User: The target is the alpha subunit of a bacterial acetyl/propionyl-CoA carboxylase, possibly just one domain of it.

Target sequence: MEKEGNKMIGSVLSPMPGIITEIFVQVGDKVNTEDELMILEAMKMENPIVAPVPGTVLEIKVAVQEHVQSDQVLVVIK

Starting nanobody, numbered sequentially along the chain: QVQLQESGGGLVQPGGSLRLSCAASGTTLGNRKVGWYRQAPGKERELVASIMGSVFLLYAESVEGRFTISRDNVKNTLYLQMNSLKPEDTAMYYCRDFNTGSWGQGTQVTVSS

Folding the sequences together gives this model.
Amino acid sequence: MEKEGNKMIGSVLSPMPGIITEIFVQVGDKVNTEDELMILEAMKMENPIVAPVPGTVLEIKVAVQEHVQSDQVLVVIK
Amino acid sequence: QVQLQESGGGLVQPGGSLRLSCAASGTTLGNRKVGWYRQAPGKERELVASIMGSVFLLYAESVEGRFTISRDNVKNTLYLQMNSLKPEDTAMYYCRDFNTGSWGQGTQVTVSS
């Protein structure tokens, strides 16, 4: 991911506490805006976590069935 | 009319730390896209870090791991914590509200031995 003449690194955060129930991507995958990365179950609802920008998945910092907090980094995109 | 006021800049040794603040009035920073730019003499402004709502942080690769952007919605203030500062971080630092395109007046950061 590159903007304004410099390379940028993006971190996708959890918007709320919950449990990661599915992960659809792996390190090295190319993603586009709105591509589903994983499912966060919160408040008895499945919430898709999507890529907010295009890029390549650099790191997945959570696992299926992991409990996560608000603002926890889930995926790093480059 | 949106007003953004940066503060917290100064002269610091390499390896040092500074915390920049950007106080906003006339708008609520809330879930808006907001960020920090910097401009060294003779260079274009470059994006350093931005935060979009509560779901995405973006950092220039050159500052990733050293700088941390954050926002306090109660104080309506954007922060940039800068650690492990290097001479190449020397620049005027500006905060920006991307929704209105507004800029602050800047705060100078100088990293020098």
């Amino acid at each position: 991911m590159e903007k304004e003449g410099n390379k940028m690194i993006g971190s996708v955060l959890s918007p709320m506490p919950g449990i990661i129930t599915e992960i659809f991507v792996q390190v090295g995958d190319k993603v586009n805006t709105e591509d589903e990365l994983m499912i966060l179950e919160a408040m008895k609802m499945e919430n898709p976590i999507v890529a907010p920008v295009p890029g390549t998945v650099l790191e997945i910092k959570v696992a299926v069935q992991e409990h996560v907090q608000s603002d926890q980094v889930l995926v790093v995109i480059k | 009319q949106v007003q953004l006021q940066e503060s917290g800049g100064g002269l610091v040794q390499p390896g040092g730390s500074l915390r920049l603040s950007c106080a906003a009035s006339g708008t609520t920073l809330g879930n808006r896209k907001v960020g920090w730019y910097r401009q060294a003499p003779g260079k274009e402004r470059e994006l350093v870090a931005s935060i979009m709502g509560s779901v995405f942080l973006l950092y220039a690769e050159s500052v990733e791991g050293r700088f941390t952007i954050s926002r306090d919605n109660v104080k309506n203030t954007l922060y940039l914590q800068m650690n492990s500062l290097k001479p190449e971080d020397t620049a005027m630092y500006y905060c920006r509200d991307f929704n209105t395109g507004s800029w602050g007046q800047g705060t100078q950061v100088t990293v020098s031995s």

Reply: All structures and binding outcomes here are predictions, with no experimental measurements behind them.

User: What does S54N/L58F do in the nanobody's CDR2 loop?

Reply: It is predicted to bind more weakly, so the starting sequence remains the working design. Binder Ser54 grazes target Leu13, Ser14 and Asp71, while Asn54 grazes only Leu13. Binder Leu58 rests against target Met8, but Phe58 lies on Gly10, Pro52 and Val53. Binder Val55 gains contact with target Leu13, while Phe56 loses Gly10, Ser11 and Val53, suggesting that the two rings compete for one surface.

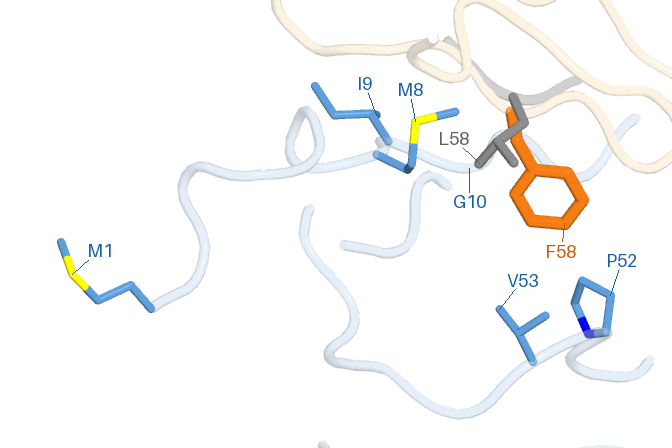
L58F beside target Met8, Gly10, Pro52 and Val53, with the old side chain gray, the new one orange and target residues blue. The close-ups each come from a single predicted structure, whose polar contacts are dashed; the text goes by what most predictions agree on, which may be fewer bonds.

User: And S54D/V55T?

Reply: This pair is computed to be favorable and enters the working design. Binder Asp54 lightly touches target Leu13 and Asp71, no longer Ser14. Thr55 keeps valine's backbone hydrogen bond to target Leu13 and adds contact with Pro15. Threonine has valine's branched shape with a hydroxyl, which may suit a partly exposed site, but neither substitution can be credited alone.

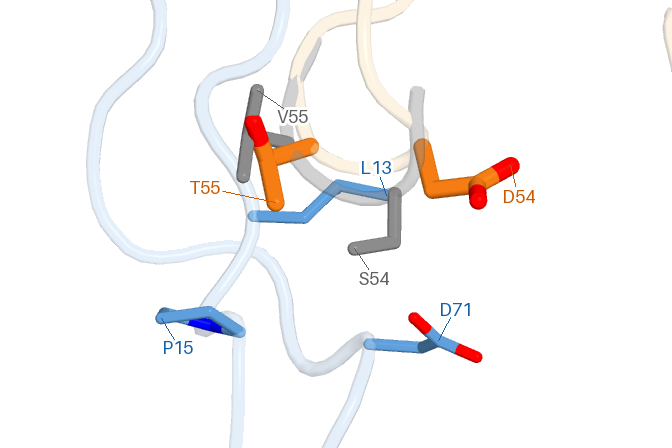
S54D and V55T with target Leu13, Pro15 and Asp71.

User: How does F56M/L57Q fare, just along the loop?

Reply: It is predicted to be strongly deleterious, and no reliable bound arrangement emerges. In the working design, binder Phe56 covers target Gly10, Ser11, Val12, Pro52 and Val53, while Leu57 lies against Leu13 and forms a backbone hydrogen bond with Ser11. Losing both a broad ring and its nonpolar neighbor probably removes too much hydrophobic contact.

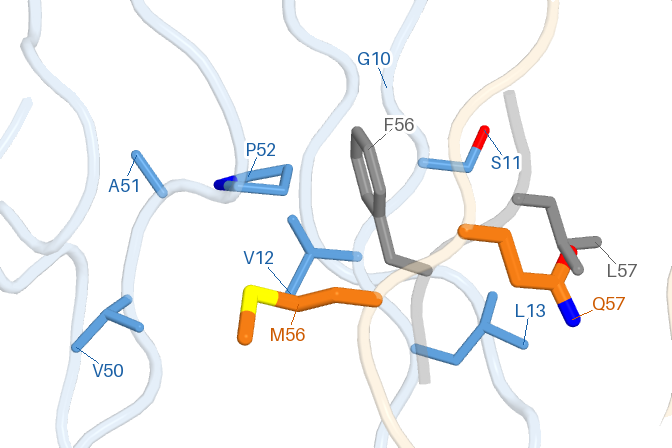
F56M and L57Q near target Gly10, Ser11, Val12, Leu13 and Pro52.

User: What about M52R, earlier in CDR2?

Reply: The prediction is weaker binding, so methionine stays. Binder Met52 sits against the target's Pro52, whereas arginine hydrogen-bonds to that proline's backbone. The new bond may not repay the cost of taking a charged, flexible side chain out of water.

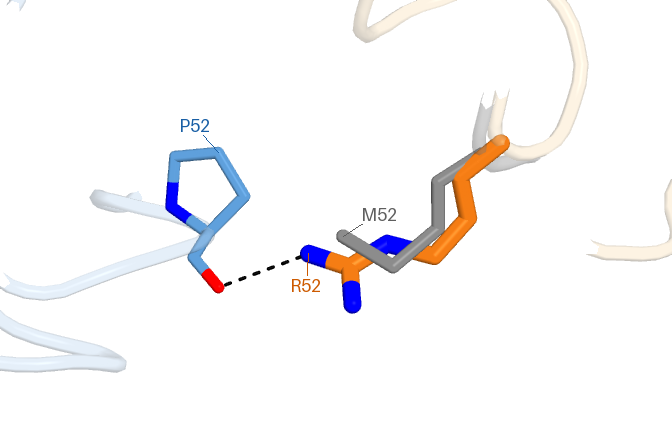
M52R beside target Pro52.

User: What happens with M52E/Y59S?

Reply: It is predicted to be neutral and is not carried forward. Binder Glu52 gives up the contact with target Pro52, which therefore seems dispensable. Ser59 retains tyrosine's hydrogen bond to target Ile9. That bond joins the two backbones, so it needs no aromatic ring.

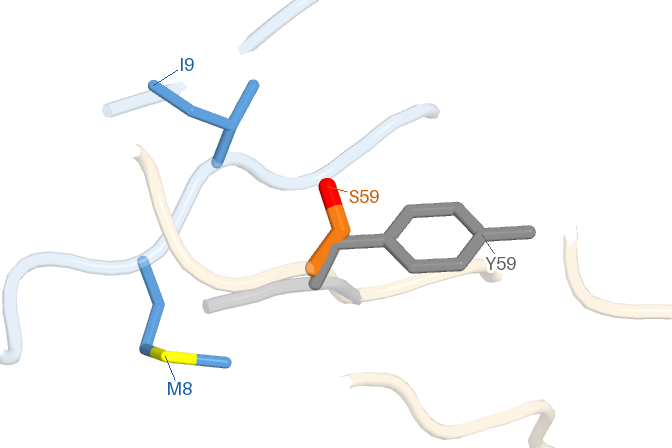
Y59S with target Met8 and Ile9.

User: How about T55M/F56H/Y59E?

Reply: That design is computed to be highly unfavorable, and its placement on the target is uncertain. It alters the binder residues that meet target Pro15, the patch around Val12, and Ile9. Histidine is smaller and more polar than phenylalanine, plausibly a poor match for that nonpolar patch, though the other substitutions may contribute.

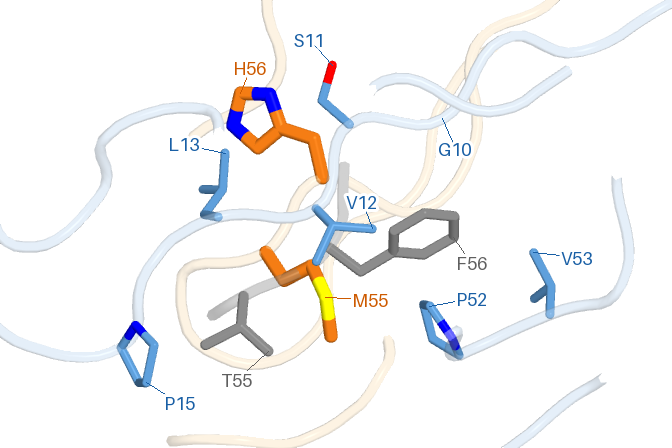
T55M and F56H, laid onto the earlier design's pose, with target Val12, Leu13, Pro15, Pro52 and Val53.

User: And F56Q/L57Y/L58I?

Reply: Binding is predicted to be much weaker, with no dependable model of the complex. Binder Phe56, Leu57 and Leu58 form a hydrophobic run, with Leu58 touching target Met1 and Met8 in the working design. Glutamine puts an amide where the ring lay, a likely liability, but three simultaneous changes leave the cause open.

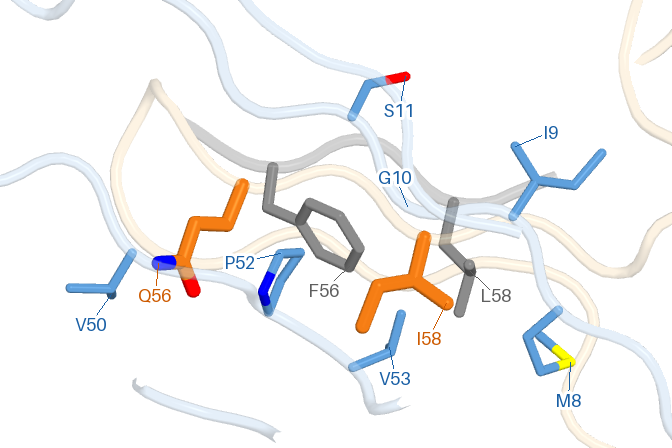
F56Q and L58I near target Met8, Gly10, Pro52 and Val53.

User: What does F56Y/L57V/L58I give at those same positions?

Reply: It is predicted to be strongly deleterious. Binder Tyr56 touches the same target residues as phenylalanine, Val57 keeps its backbone bond and Leu13 contact while also leaning on Ser11, and Ile58 retains Met8 but loses Met1. These small shifts do not explain so large a drop. A buried hydroxyl or the branched side chains could be responsible.

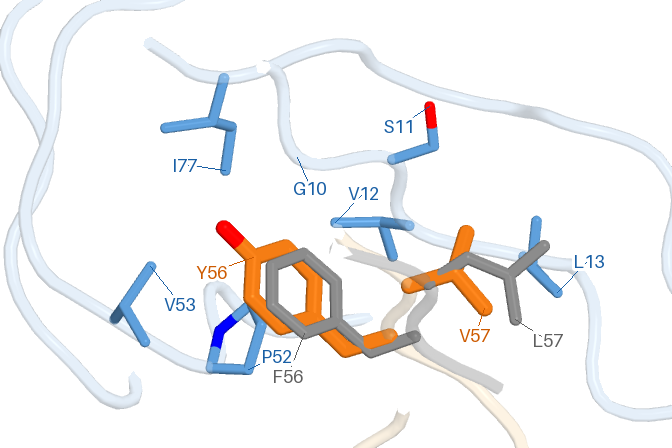
F56Y and L57V with target Ser11, Val12, Leu13, Pro52 and Val53.

User: What about L57I alone?

Reply: It is computed to be unfavorable, so leucine stays. Both binder residues form the backbone bond to target Ser11 and lie against Leu13, so the contacts offer no explanation. Isoleucine branches closer to the backbone and may fit less comfortably there.

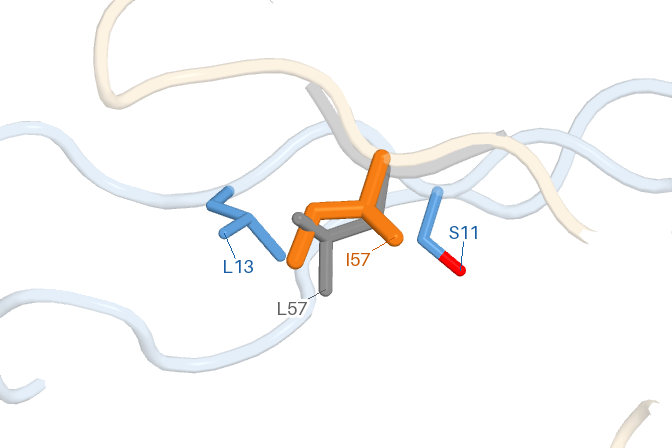
L57I with target Ser11 and Leu13.

User: And F56L by itself?

Reply: This design is predicted to bind more weakly. Binder Leu56 reaches the same target residues as the ring, but Thr55 loses target Pro15, and Leu58 and framework Ala60 both lose Met8. Hydrophobicity alone seems insufficient, and the flat ring may help seat the surrounding stretch.

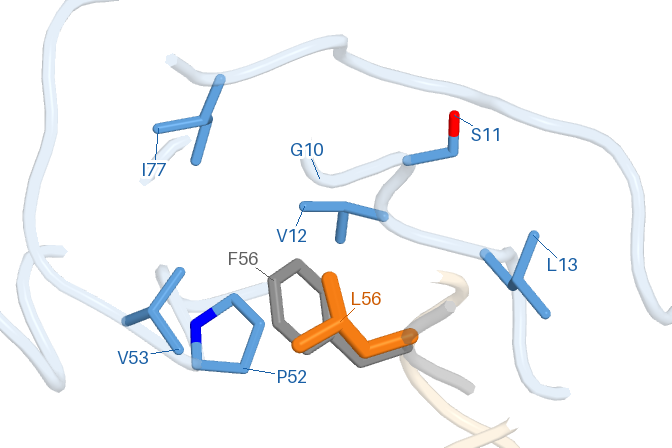
F56L with target Gly10, Ser11, Val12, Pro52 and Val53.

User: How does L58F do without a partner substitution?

Reply: It is computed to be very unfavorable. Binder Leu58 touches target Met1 and Met8, whereas the Phe58 design cannot be placed on the target with confidence. This isolates the cost of the bulkier side chain and fits the crowding of binder Phe56 suggested by S54N/L58F.

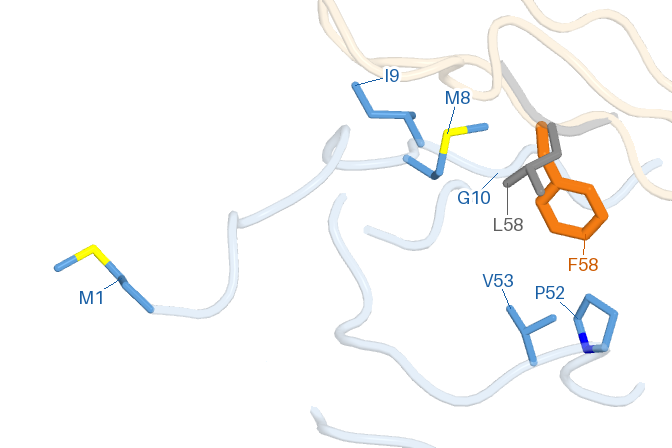
L58F near target Met1, Met8, Gly10, Pro52 and Val53.

User: What about N31F/Y59S, which reaches into CDR1?

Reply: The pair is predicted to be neutral, leaving the working design unchanged. Neither asparagine nor phenylalanine at binder position 31 engages the target steadily, and Ser59 preserves the backbone bond to target Ile9. Binder Ala60 loses its contact with target Met8, and Glu61 with Ile9, at no evident net cost.

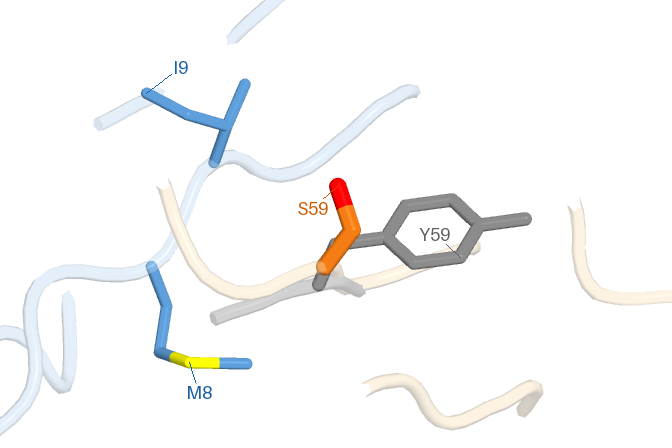
Y59S beside target Met8 and Ile9.

User: And Y59F?

Reply: Predicted binding is about the same, and tyrosine stays. Binder Phe59 makes the same backbone bond to target Ile9, so the tyrosine hydroxyl appears to add little.

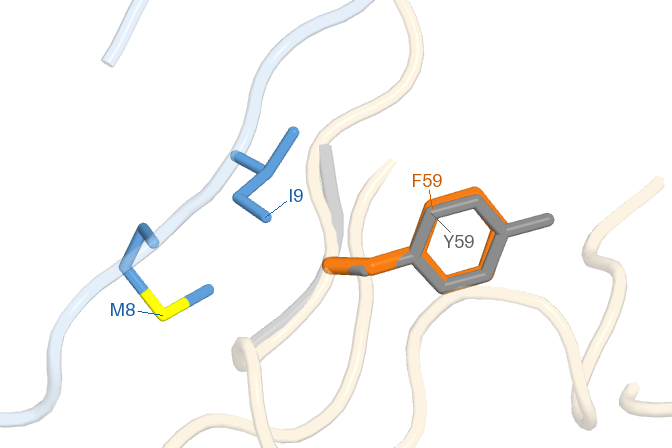
Y59F with target Met8 and Ile9.

User: What comes of L58I/Y59K?

Reply: It is predicted to be deleterious. Binder Ile58 keeps target Met8 but loses Met1, while Lys59 maintains the backbone bond to Ile9. Given the tolerance at position 59 so far, the reshaped side chain at 58 is the likelier cause, although lysine's charge cannot be excluded.

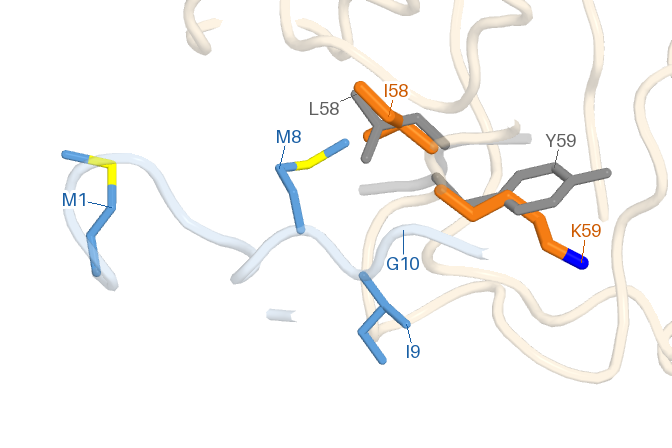
L58I and Y59K with target Met1, Met8, Ile9 and Gly10.

User: What does R32H do in CDR1?

Reply: It is predicted to bind more tightly, and His32 joins Asp54 and Thr55 in the working design. Neither the binder's arginine nor its histidine has a lasting contact with the target, so the contacts do not account for the gain. An indirect effect on loop shape or charge is possible.

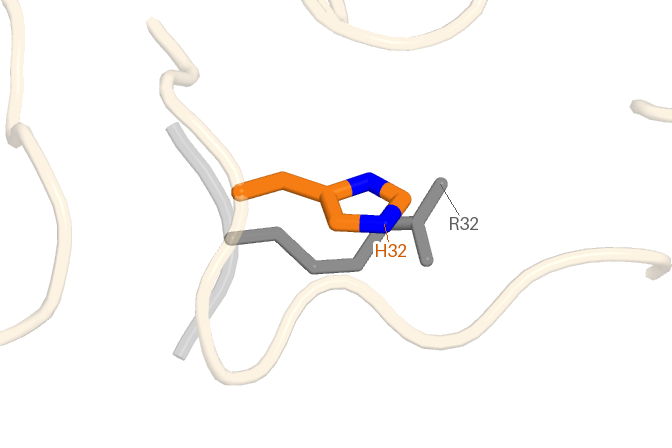
R32H, with no target residue close enough to be drawn.

User: How does F56M fare alone?

Reply: The substitution is computed to be strongly unfavorable. Binder Met56 keeps target Gly10, Pro52 and Val53 but loses Ser11, Val12 and Met1, which the ring also touches in this working design. As with F56L, binder Thr55 loses target Pro15, and Leu58 and Ala60 lose Met8. A slender, flexible chain apparently cannot replace the rigid ring.

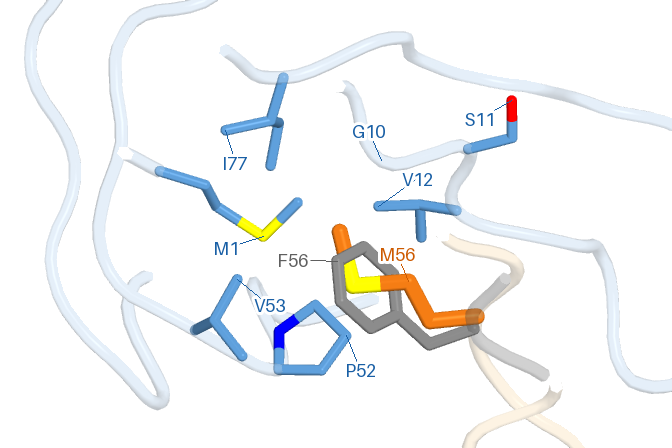
F56M with target Met1, Gly10, Ser11, Val12, Pro52 and Val53.

User: And L57Y/Y59L?

Reply: This is predicted to be neutral and is not adopted. Binder Tyr57 keeps the backbone bond to target Ser11 and the Leu13 contact, and also rests on Ser11. Leu59 still bonds to target Ile9. Position 57 thus seems to have room for a ring, so isoleucine's earlier penalty more likely reflects shape than size.

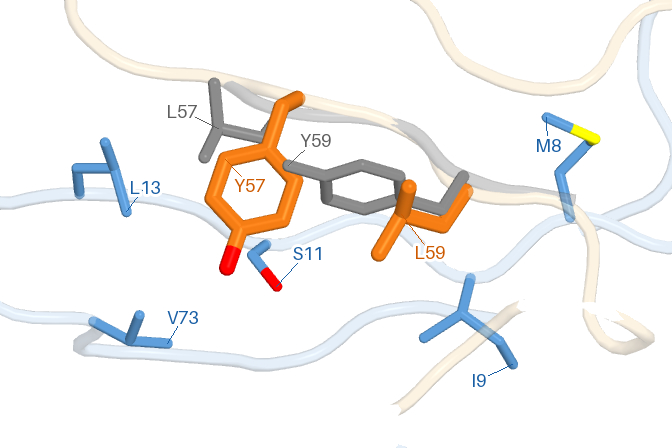
L57Y and Y59L with target Ile9, Ser11 and Leu13.

User: What about M52E/G53N/Y59S?

Reply: It is computed to be favorable, and all three substitutions enter the working design. Binder Glu52 loses target Pro52, and Asn53, like glycine, makes no steady contact. Ser59 keeps the backbone bond to target Ile9, while Ala60 loses Met8. These contacts do not explain the gain. The earlier neutral M52E/Y59S hints at a role for Asn53, perhaps in shaping the loop, but that design also lacked His32, so the credit is uncertain.

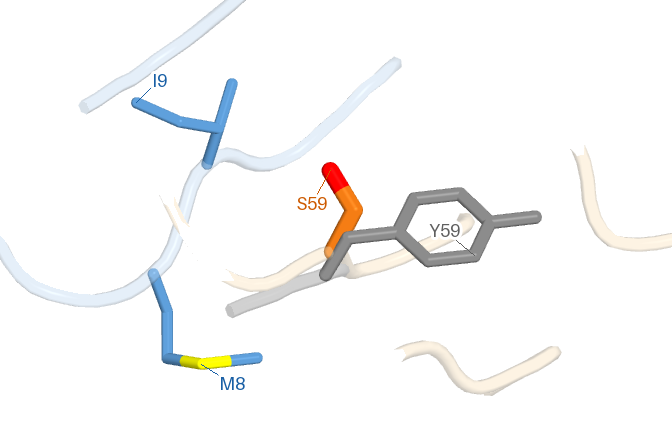
Y59S next to target Met8 and Ile9.

User: Which design is best overall?

Reply: The one carrying R32H/M52E/G53N/S54D/V55T/Y59S, which is predicted to bind much more tightly than the starting nanobody, with a confidently modelled interface.

Final sequence: QVQLQESGGGLVQPGGSLRLSCAASGTTLGNHKVGWYRQAPGKERELVASIENDTFLLSAESVEGRFTISRDNVKNTLYLQMNSLKPEDTAMYYCRDFNTGSWGQGTQVTVSS

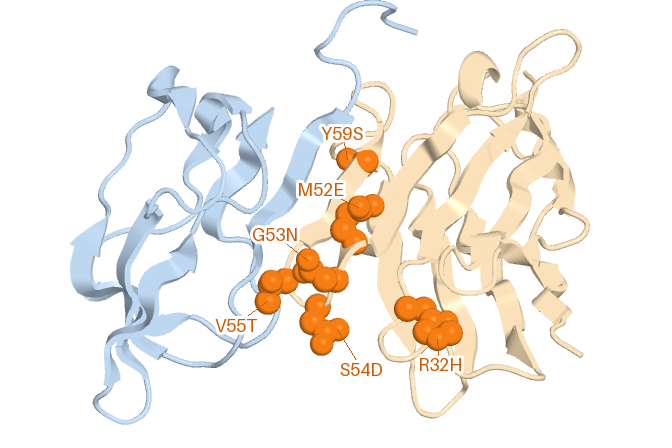
The whole final complex, with the target pale blue, the binder pale orange and the side chains that differ from the start as orange spheres.

User: What does this target want from a binder?

Reply: The predictions favor an extended stretch running alongside the target's strand, with backbone hydrogen bonds from binder positions 55, 57, 59 and 61 to target Leu13, Ser11, Ile9 and Lys7. Binder Phe56 appears central, covering target Gly10, Ser11, Val12, Pro52 and Val53. Every design replacing it is predicted to bind more weakly.

Around it, they favor Thr55 against target Pro15, introduced together with Asp54, and leucine at 57 against target Leu13, with tyrosine apparently tolerated. Leucine is also preferred at 58, although its Met8 contact is absent from the final model. Position 59 accepts serine, leucine or an aromatic ring. In the binder's framework, Leu47 meets target Met8, Glu61 and Glu64 lie against Ile9, and Glu61 forms a salt bridge with Lys78, though none of these is varied. His32 and the Glu52/Asn53/Ser59 combination are favored without adding direct contacts.

The predictions argue against arginine at binder position 52, smaller or more polar residues at 56, isoleucine at 57, and phenylalanine or probably isoleucine at 58.